How does a binder hold a surface that mixes charge with grease? On this target, a thioredoxin family protein from Bacteroidota, a helix carries charged E14 and K17 beside nonpolar I18, F20 and A21, while nearby loops offer H22 and acidic D52 and E53. Whatever covers the nonpolar atoms must also accommodate their charged neighbors.

The target: MNWLELNSESELSEIEKISFAHPVVVFKHSTRCPVSVFAKKTFEREWKMPQDEFPVYLLDLLSFRSVSNAVAEKFNVIHQSPQLIVLQNGKVIYAESHEAISANDAAKAASATVS

The starting binder, a nanobody: QVQLQESGGGLVQAGGSLTLSCAVSGLTSSIYSMGWFRQAPGKEREFVAAINWKDGRTYYTDSVKGRFTISRDNAKNTVFLQMNSLKPEDTAVYYCAAGNERYLYKLVLAKEYKYWGQGTQVTVSS

Computed backbone of the complex, before any changes:
Amino acid sequence: MNWLELNSESELSEIEKISFAHPVVVFKHSTRCPVSVFAKKTFEREWKMPQDEFPVYLLDLLSFRSVSNAVAEKFNVIHQSPQLIVLQNGKVIYAESHEAISANDAAKAASATVS
Amino acid sequence: QVQLQESGGGLVQAGGSLTLSCAVSGLTSSIYSMGWFRQAPGKEREFVAAINWKDGRTYYTDSVKGRFTISRDNAKNTVFLQMNSLKPEDTAVYYCAAGNERYLYKLVLAKEYKYWGQGTQVTVSS
Repeated sequence: MNWLELNSESELSEIEKISFAHPVVVFKHSTRCPVSVFAKKTFEREWKMPQDEFPVYLLDLLSFRSVSNAVAEKFNVIHQSPQLIVLQNGKVIYAESHEAISANDAAKAASATVS
Repeated sequence: QVQLQESGGGLVQAGGSLTLSCAVSGLTSSIYSMGWFRQAPGKEREFVAAINWKDGRTYYTDSVKGRFTISRDNAKNTVFLQMNSLKPEDTAVYYCAAGNERYLYKLVLAKEYKYWGQGTQVTVSS
């Protein structure tokens, strides 16, 4: 799994731009929370999309709280930890948290684009 | 030195078609990507389409999918943008760009392109 690090608000602007051409995944996690660690490992095992075509960002909530707040504000999504968000055209098209996070469901949401 | 020259812009009625060309000179083996960007007055330059120069995979902004096609002629070192079903919202200066980025999703970002053409105006009347 080749995670892109989401460490700054400037990267958030780039994520929005990418979302107008391709869906983008943002995974919020806490390295000190067993639920987050398990959810991340489960996602890594089940995610099958090509790395060079499908951007998947990892946001460390402990180190980058302000970036996490900016994600919630910019995309109008209630913060959860862990949380998986799929963005398309600047909007959330999938959001799940904790045990409800599903790599398959996220991939389905990303693939269900209007041509 | 890599140089890019756009051509094919002009005035067209809504629903019409145009083909933009980008002639590339000085092409080196380090170039992996070619793209088209556009900029309307008062707006940021935005991504339109990209092609991986090595394998031919293409990438489009959602608003042009199904209407625009990027392609290349390897023998002539030329990149094309076929624009069909044009709308007034497509009015902009169109720029050809080249870079060494290999990842398709990064080709959306203007900062990933080192070489730029001077631009060609496309105006779509209602």

Numbering runs sequentially along each chain, not by an antibody scheme. Every structure here, and every verdict on binding, is computed rather than measured. Each variant edits the working design, the best so far, and is compared with it.

## Two CDR3 side chains

Would Y103K/L109N bind better or worse than the start? Far worse, by prediction. Binder Y103 rests against target D52, and L109 against target E14 and I18. The variant has no reliable pose. Polar asparagine may cover I18 poorly, but either edit could be responsible.

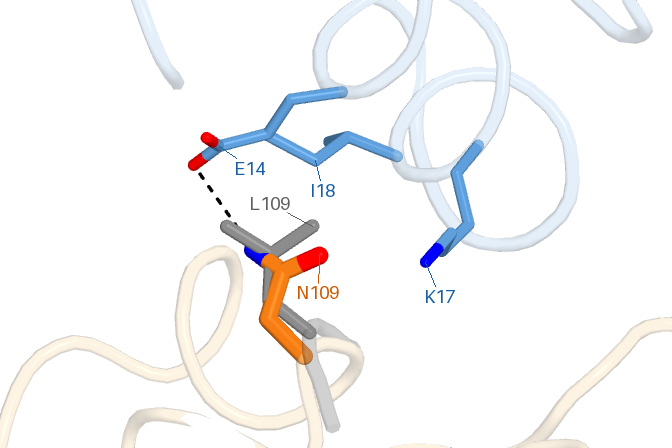
L109N near target E14, K17 and I18, with the old side chain gray, the new one orange and the target's residues blue. The close-ups each come from a single predicted structure, whose polar contacts are dashed; a bond that most other predictions lack is treated as absent in the text.

## Basic residues in CDR3

Can Y103K/K111R be regarded as beneficial? No, it is predicted to be inconsequential. Binder R111 keeps lysine's salt bridge to target E14 and adds packing, while K103 only grazes target D52 and some contacts elsewhere fade. Since lysine at 103 is tolerated here, suspicion for the previous result shifts to L109N.

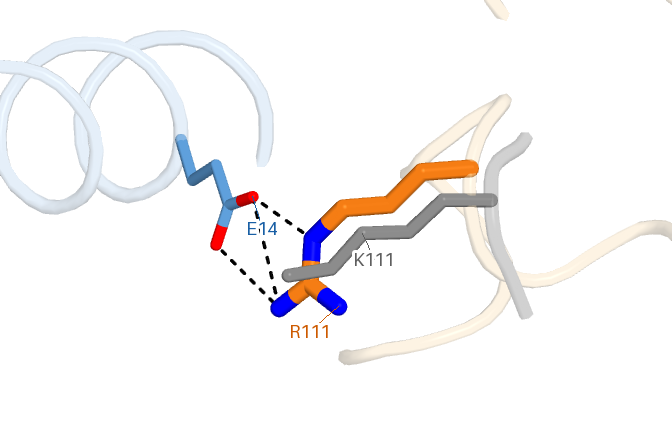
K111R beside target E14.

## Along the CDR3 loop

Gain, loss or no change from Y103L/Y105K/V108P? A large predicted loss. Binder Y105 spreads across target L4, I18, D52, E53 and P55, and V108 meets target K17 and I18. No dependable pose remains. Lysine lacks the ring's broad face and proline constrains the backbone, so either might contribute.

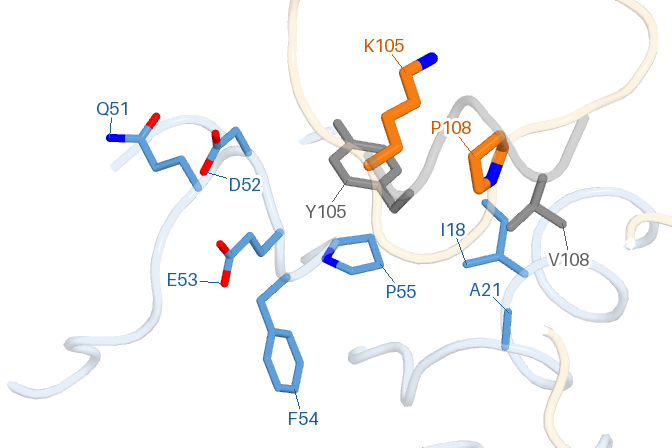
Y105K/V108P laid onto the earlier pose, near target I18, A21, D52, E53 and P55.

## CDR2 and CDR3 together

Is R57K/Y103L/Y105W worth ordering? Yes, predicted binding improves, and it becomes the working design. Binder W105 lies against target L4, I18, E53 and P55, and L103 takes over the contact with target D52. Yet K57, in CDR2, loses arginine's salt bridges to target D52 and E53. The larger ring may cover the nonpolar patch better, though no edit is isolated.

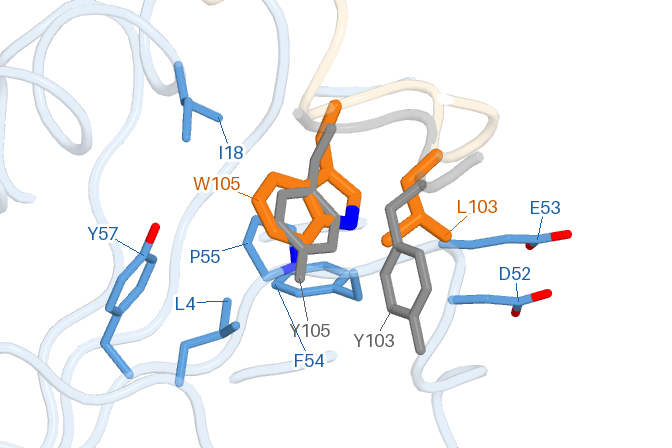
Y105W/Y103L among target L4, I18, D52, E53 and P55.

## Histidine and aspartate

Does L103H/V108D benefit engagement? No, it is predicted to be highly detrimental. The edits replace binder side chains touching target D52 and the K17/I18 pair, and the model cannot place the variant confidently. Aspartate might seem a partner for target K17, but stripping water from a charge beside I18 is probably costly.

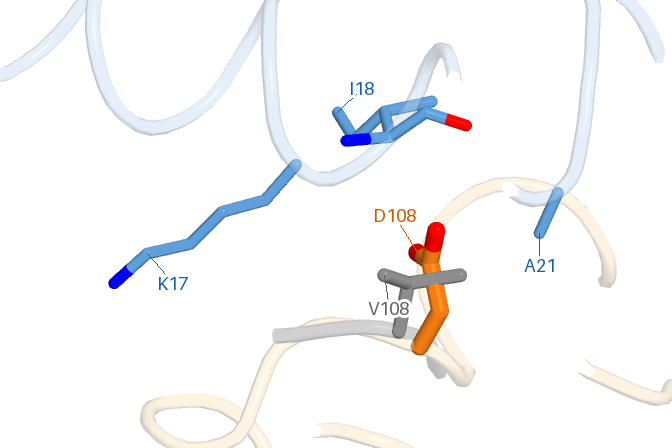
V108D laid onto the earlier pose, near target K17, I18 and A21.

## Glutamate and tyrosine

Gain or loss from V108E/L109Y? A large loss is predicted. Both original binder residues touch target I18, and without them the pose is uncertain. A charge and a bulky ring may each fit this helix face poorly.

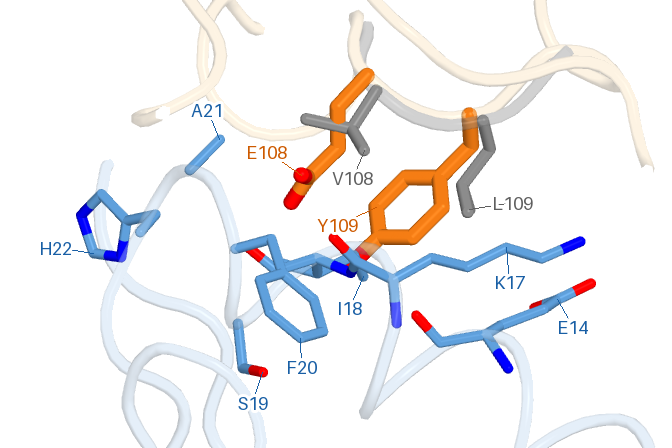
L109Y/V108E laid onto the earlier pose, near target E14, K17, I18 and A21.

## Proline and phenylalanine

Should we expect L103P/L109F to bind better or worse? Far worse, in the model. Binder contacts with target D52, E14 and I18 give way to no trustworthy pose. Phenylalanine is nonpolar, so perhaps shape matters at 109, although proline at 103 could equally distort the loop.

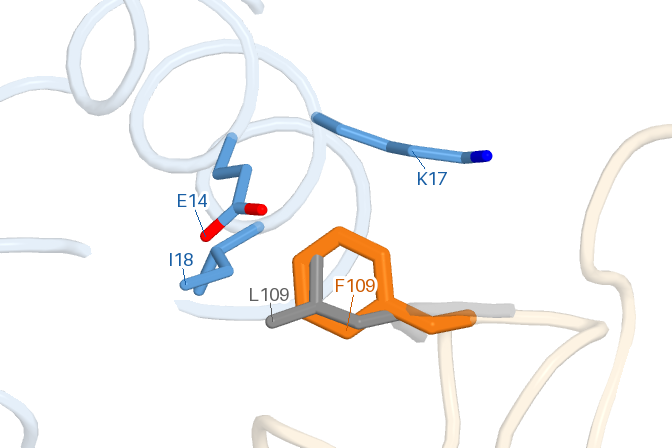
L109F near target E14, K17 and I18.

## Tryptophan and methionine

Is Y59W/L103M an advantage? No, predicted binding stays about the same. In CDR2, binder W59 still leans on target A21 and H22 but lacks tyrosine's hydrogen bond to the A21 backbone. M103 meets target D52 as leucine does. Both positions appear to allow some variety.

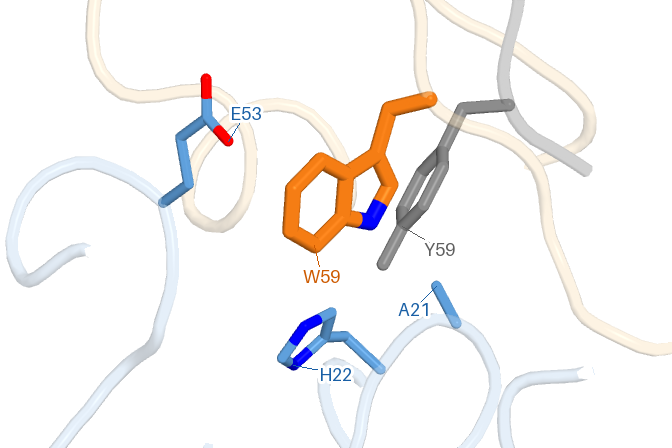
Y59W beside target A21, H22 and E53.

## Asparagine and lysine

What about V108N/L109K: gain, loss or no change? A heavy computed loss, with no convincing pose. Binder K109 could in principle pair with target E14, but both edits put polar groups where hydrocarbon covered target I18, which plausibly costs more.

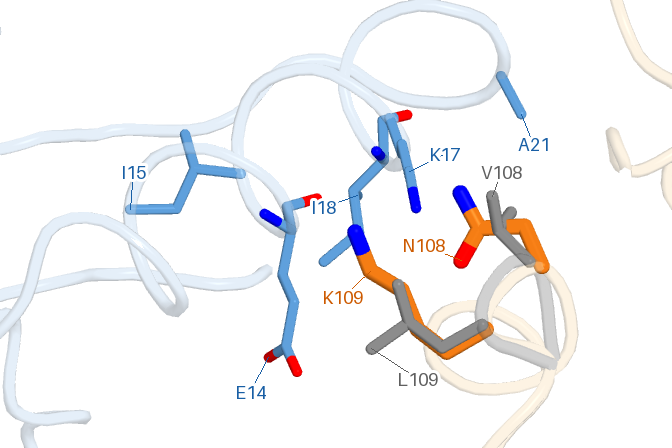
V108N/L109K laid onto the earlier pose, near target E14, K17 and I18.

## Positions 105 and 111

Would you order W105Y/K111L? Its predicted binding drops sharply, and its pose is unresolved. Tyrosine shrinks the binder's ring over target L4, I18 and P55, and leucine cannot replace the salt bridge to target E14. Tyrosine served in the starting design, so the missing charge is the likelier cause.

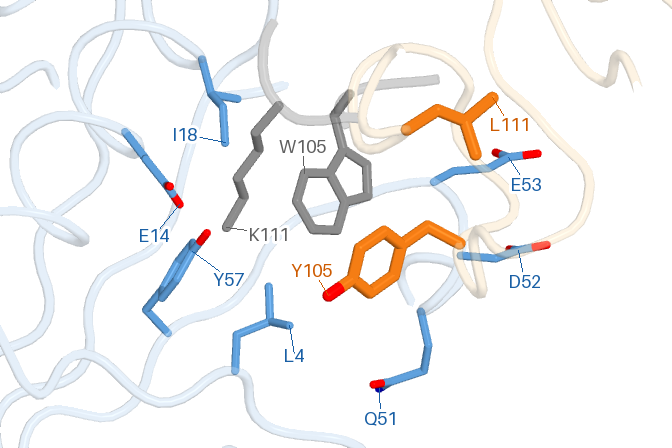
W105Y/K111L laid onto the earlier pose, near target L4, E14, I18, D52 and E53.

## An acid and a base

Can Y59E/K111R be counted as beneficial? Yes, by prediction, and it becomes the working design. Binder E59 gives up the hydrogen bond to target A21 but still contacts A21 and H22, while R111 holds target E14 as lysine did. Elsewhere, binder D62 gains packing on target N89, and V108 on target A21. These small shifts do not clearly explain the improvement.

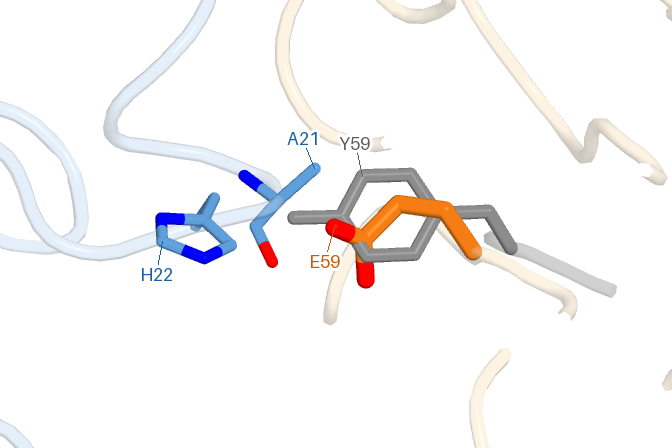
Y59E beside target A21 and H22.

## Histidine and tyrosine

Gain, loss or no change from L103H/R111Y? A predicted loss. Binder H103 still touches target D52, but Y111 offers target E14 a hydrogen bond in place of a salt bridge, probably a weaker hold. Because a pose survives with H103, the earlier L103H/V108D result points more toward aspartate.

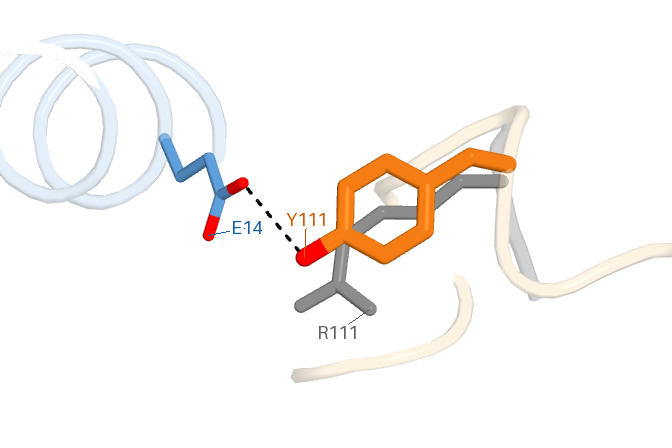
R111Y beside target E14.

## Positions 105, 108 and 111

Does W105M/V108F/R111N bind better or worse? Far worse, the model says, and it finds no secure pose. The binder loses its ring over target L4, I18 and P55, adds bulk beside I18 and A21, and drops the charge facing E14. Any of these could matter.

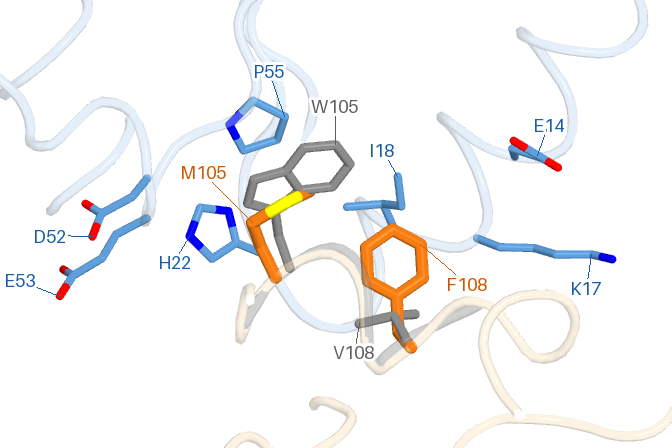
W105M/V108F laid onto the earlier pose, near target K17, I18, H22 and P55.

## Glycine and tyrosine

Does V108G/R111Y help engagement? No, the predicted harm is large. Binder Y111 kept a pose before, whereas this variant has no credible one. That implicates glycine, which removes the side chain against target I18 and A21 and may loosen the loop.

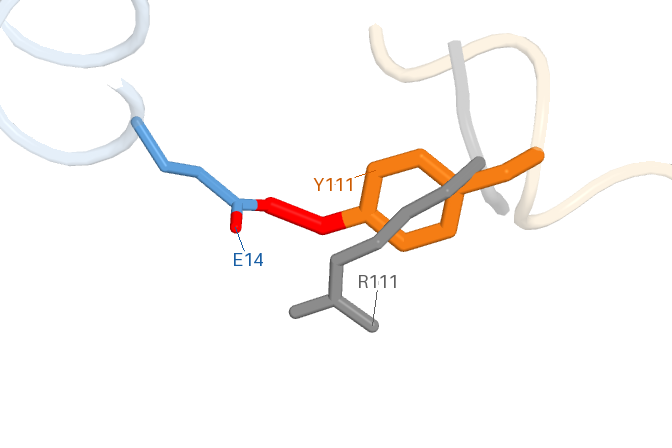
R111Y near target E14.

## CDR1 and CDR2

Is Y32V/E59S a gain or a loss? A large predicted gain, giving a new working design. Binder S59 trades packing on target A21 and H22 for a hydrogen bond to H22. Binder K57 now forms a salt bridge with target D52, and L104 gains contact with H22 and a backbone hydrogen bond to D52. A smaller, uncharged residue at 59 may let the loops settle. Position 32, in CDR1, makes no lasting contact before or after, but could act indirectly.

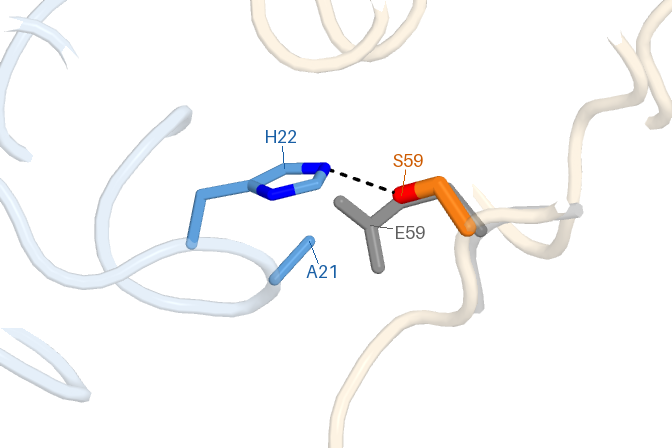
E59S beside target A21 and H22.

## Isoleucine and proline

Is L104I/L109P one to order? No, expected binding falls steeply, leaving the pose in doubt. Binder L104 lies against target H22 and E53, and L109 against target E14 and I18. Isoleucine moves a branch toward the backbone, while proline removes both reach and a backbone NH.

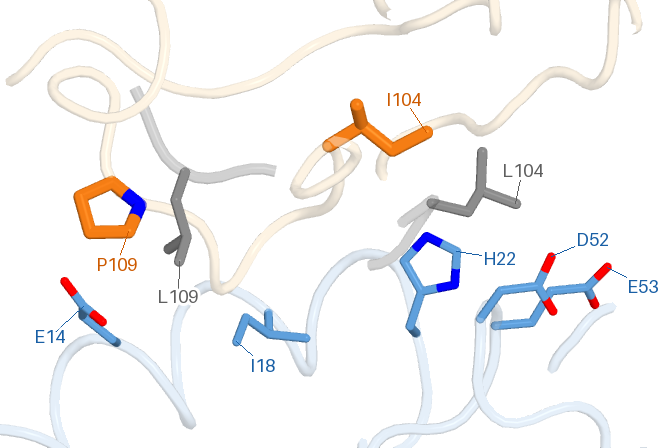
L104I/L109P laid onto the earlier pose, near target E14, I18, H22, D52 and E53.

## Isoleucine and alanine

Can L104I/V108A be called beneficial? No, it makes little predicted difference. Binder I104 keeps its packing on target H22 and E53, though not the backbone hydrogen bond to D52, and A108 just brushes target I18 and A21. Tolerance of isoleucine here suggests that proline caused the preceding loss.

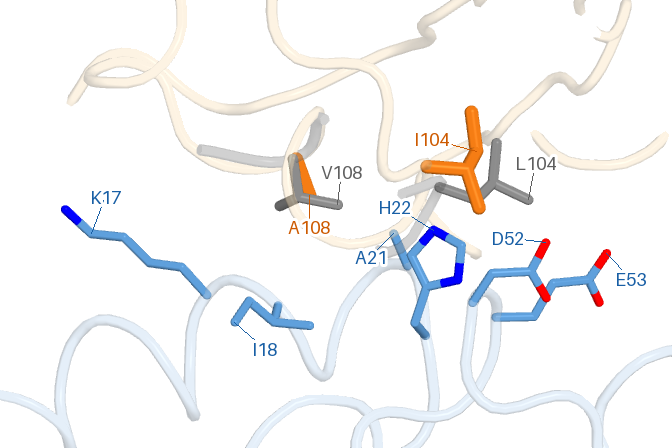
L104I/V108A near target I18, A21, H22, D52 and E53.

## What this target wants

The best design carries Y32V/R57K/Y59S/Y103L/Y105W/K111R. It has a confidently modelled interface and is predicted to bind far better than the start.

Its sequence: QVQLQESGGGLVQAGGSLTLSCAVSGLTSSIVSMGWFRQAPGKEREFVAAINWKDGKTSYTDSVKGRFTISRDNAKNTVFLQMNSLKPEDTAVYYCAAGNERLLWKLVLAREYKYWGQGTQVTVSS

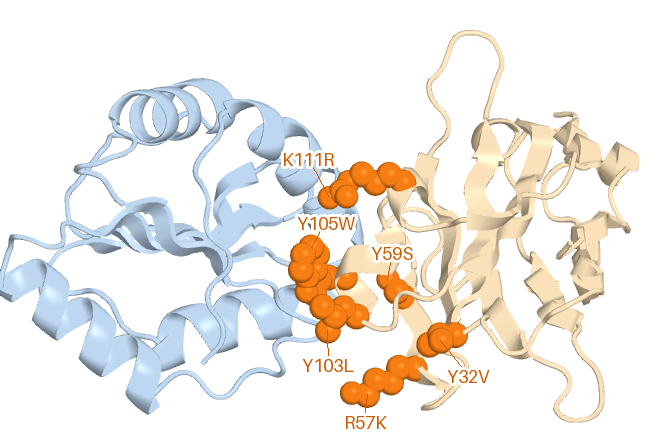
The final complex, with the target pale blue, the binder pale orange and side chains that differ from the start as orange spheres.

The predictions favor nonpolar cover for target I18: an aromatic ring at binder 105, preferably tryptophan, which also reaches target L4 and P55; valine or alanine at 108; and leucine at 109. Binder 103 is more forgiving, and 104 accepts leucine or isoleucine.

Around this core, they favor arginine or lysine at binder 111 for target E14, a base at 57 for target D52 and E53, and serine at 59 for target H22. The binder's framework contributes through E44 with target K17, F47 with A21, and D62 with F20 and N89, none of which was edited.

The models argue against polar, charged, bulky or backbone-altering replacements at binder 108 and 109, and against removing the charge at 111. Because edits always came in groups, each of these preferences remains an inference.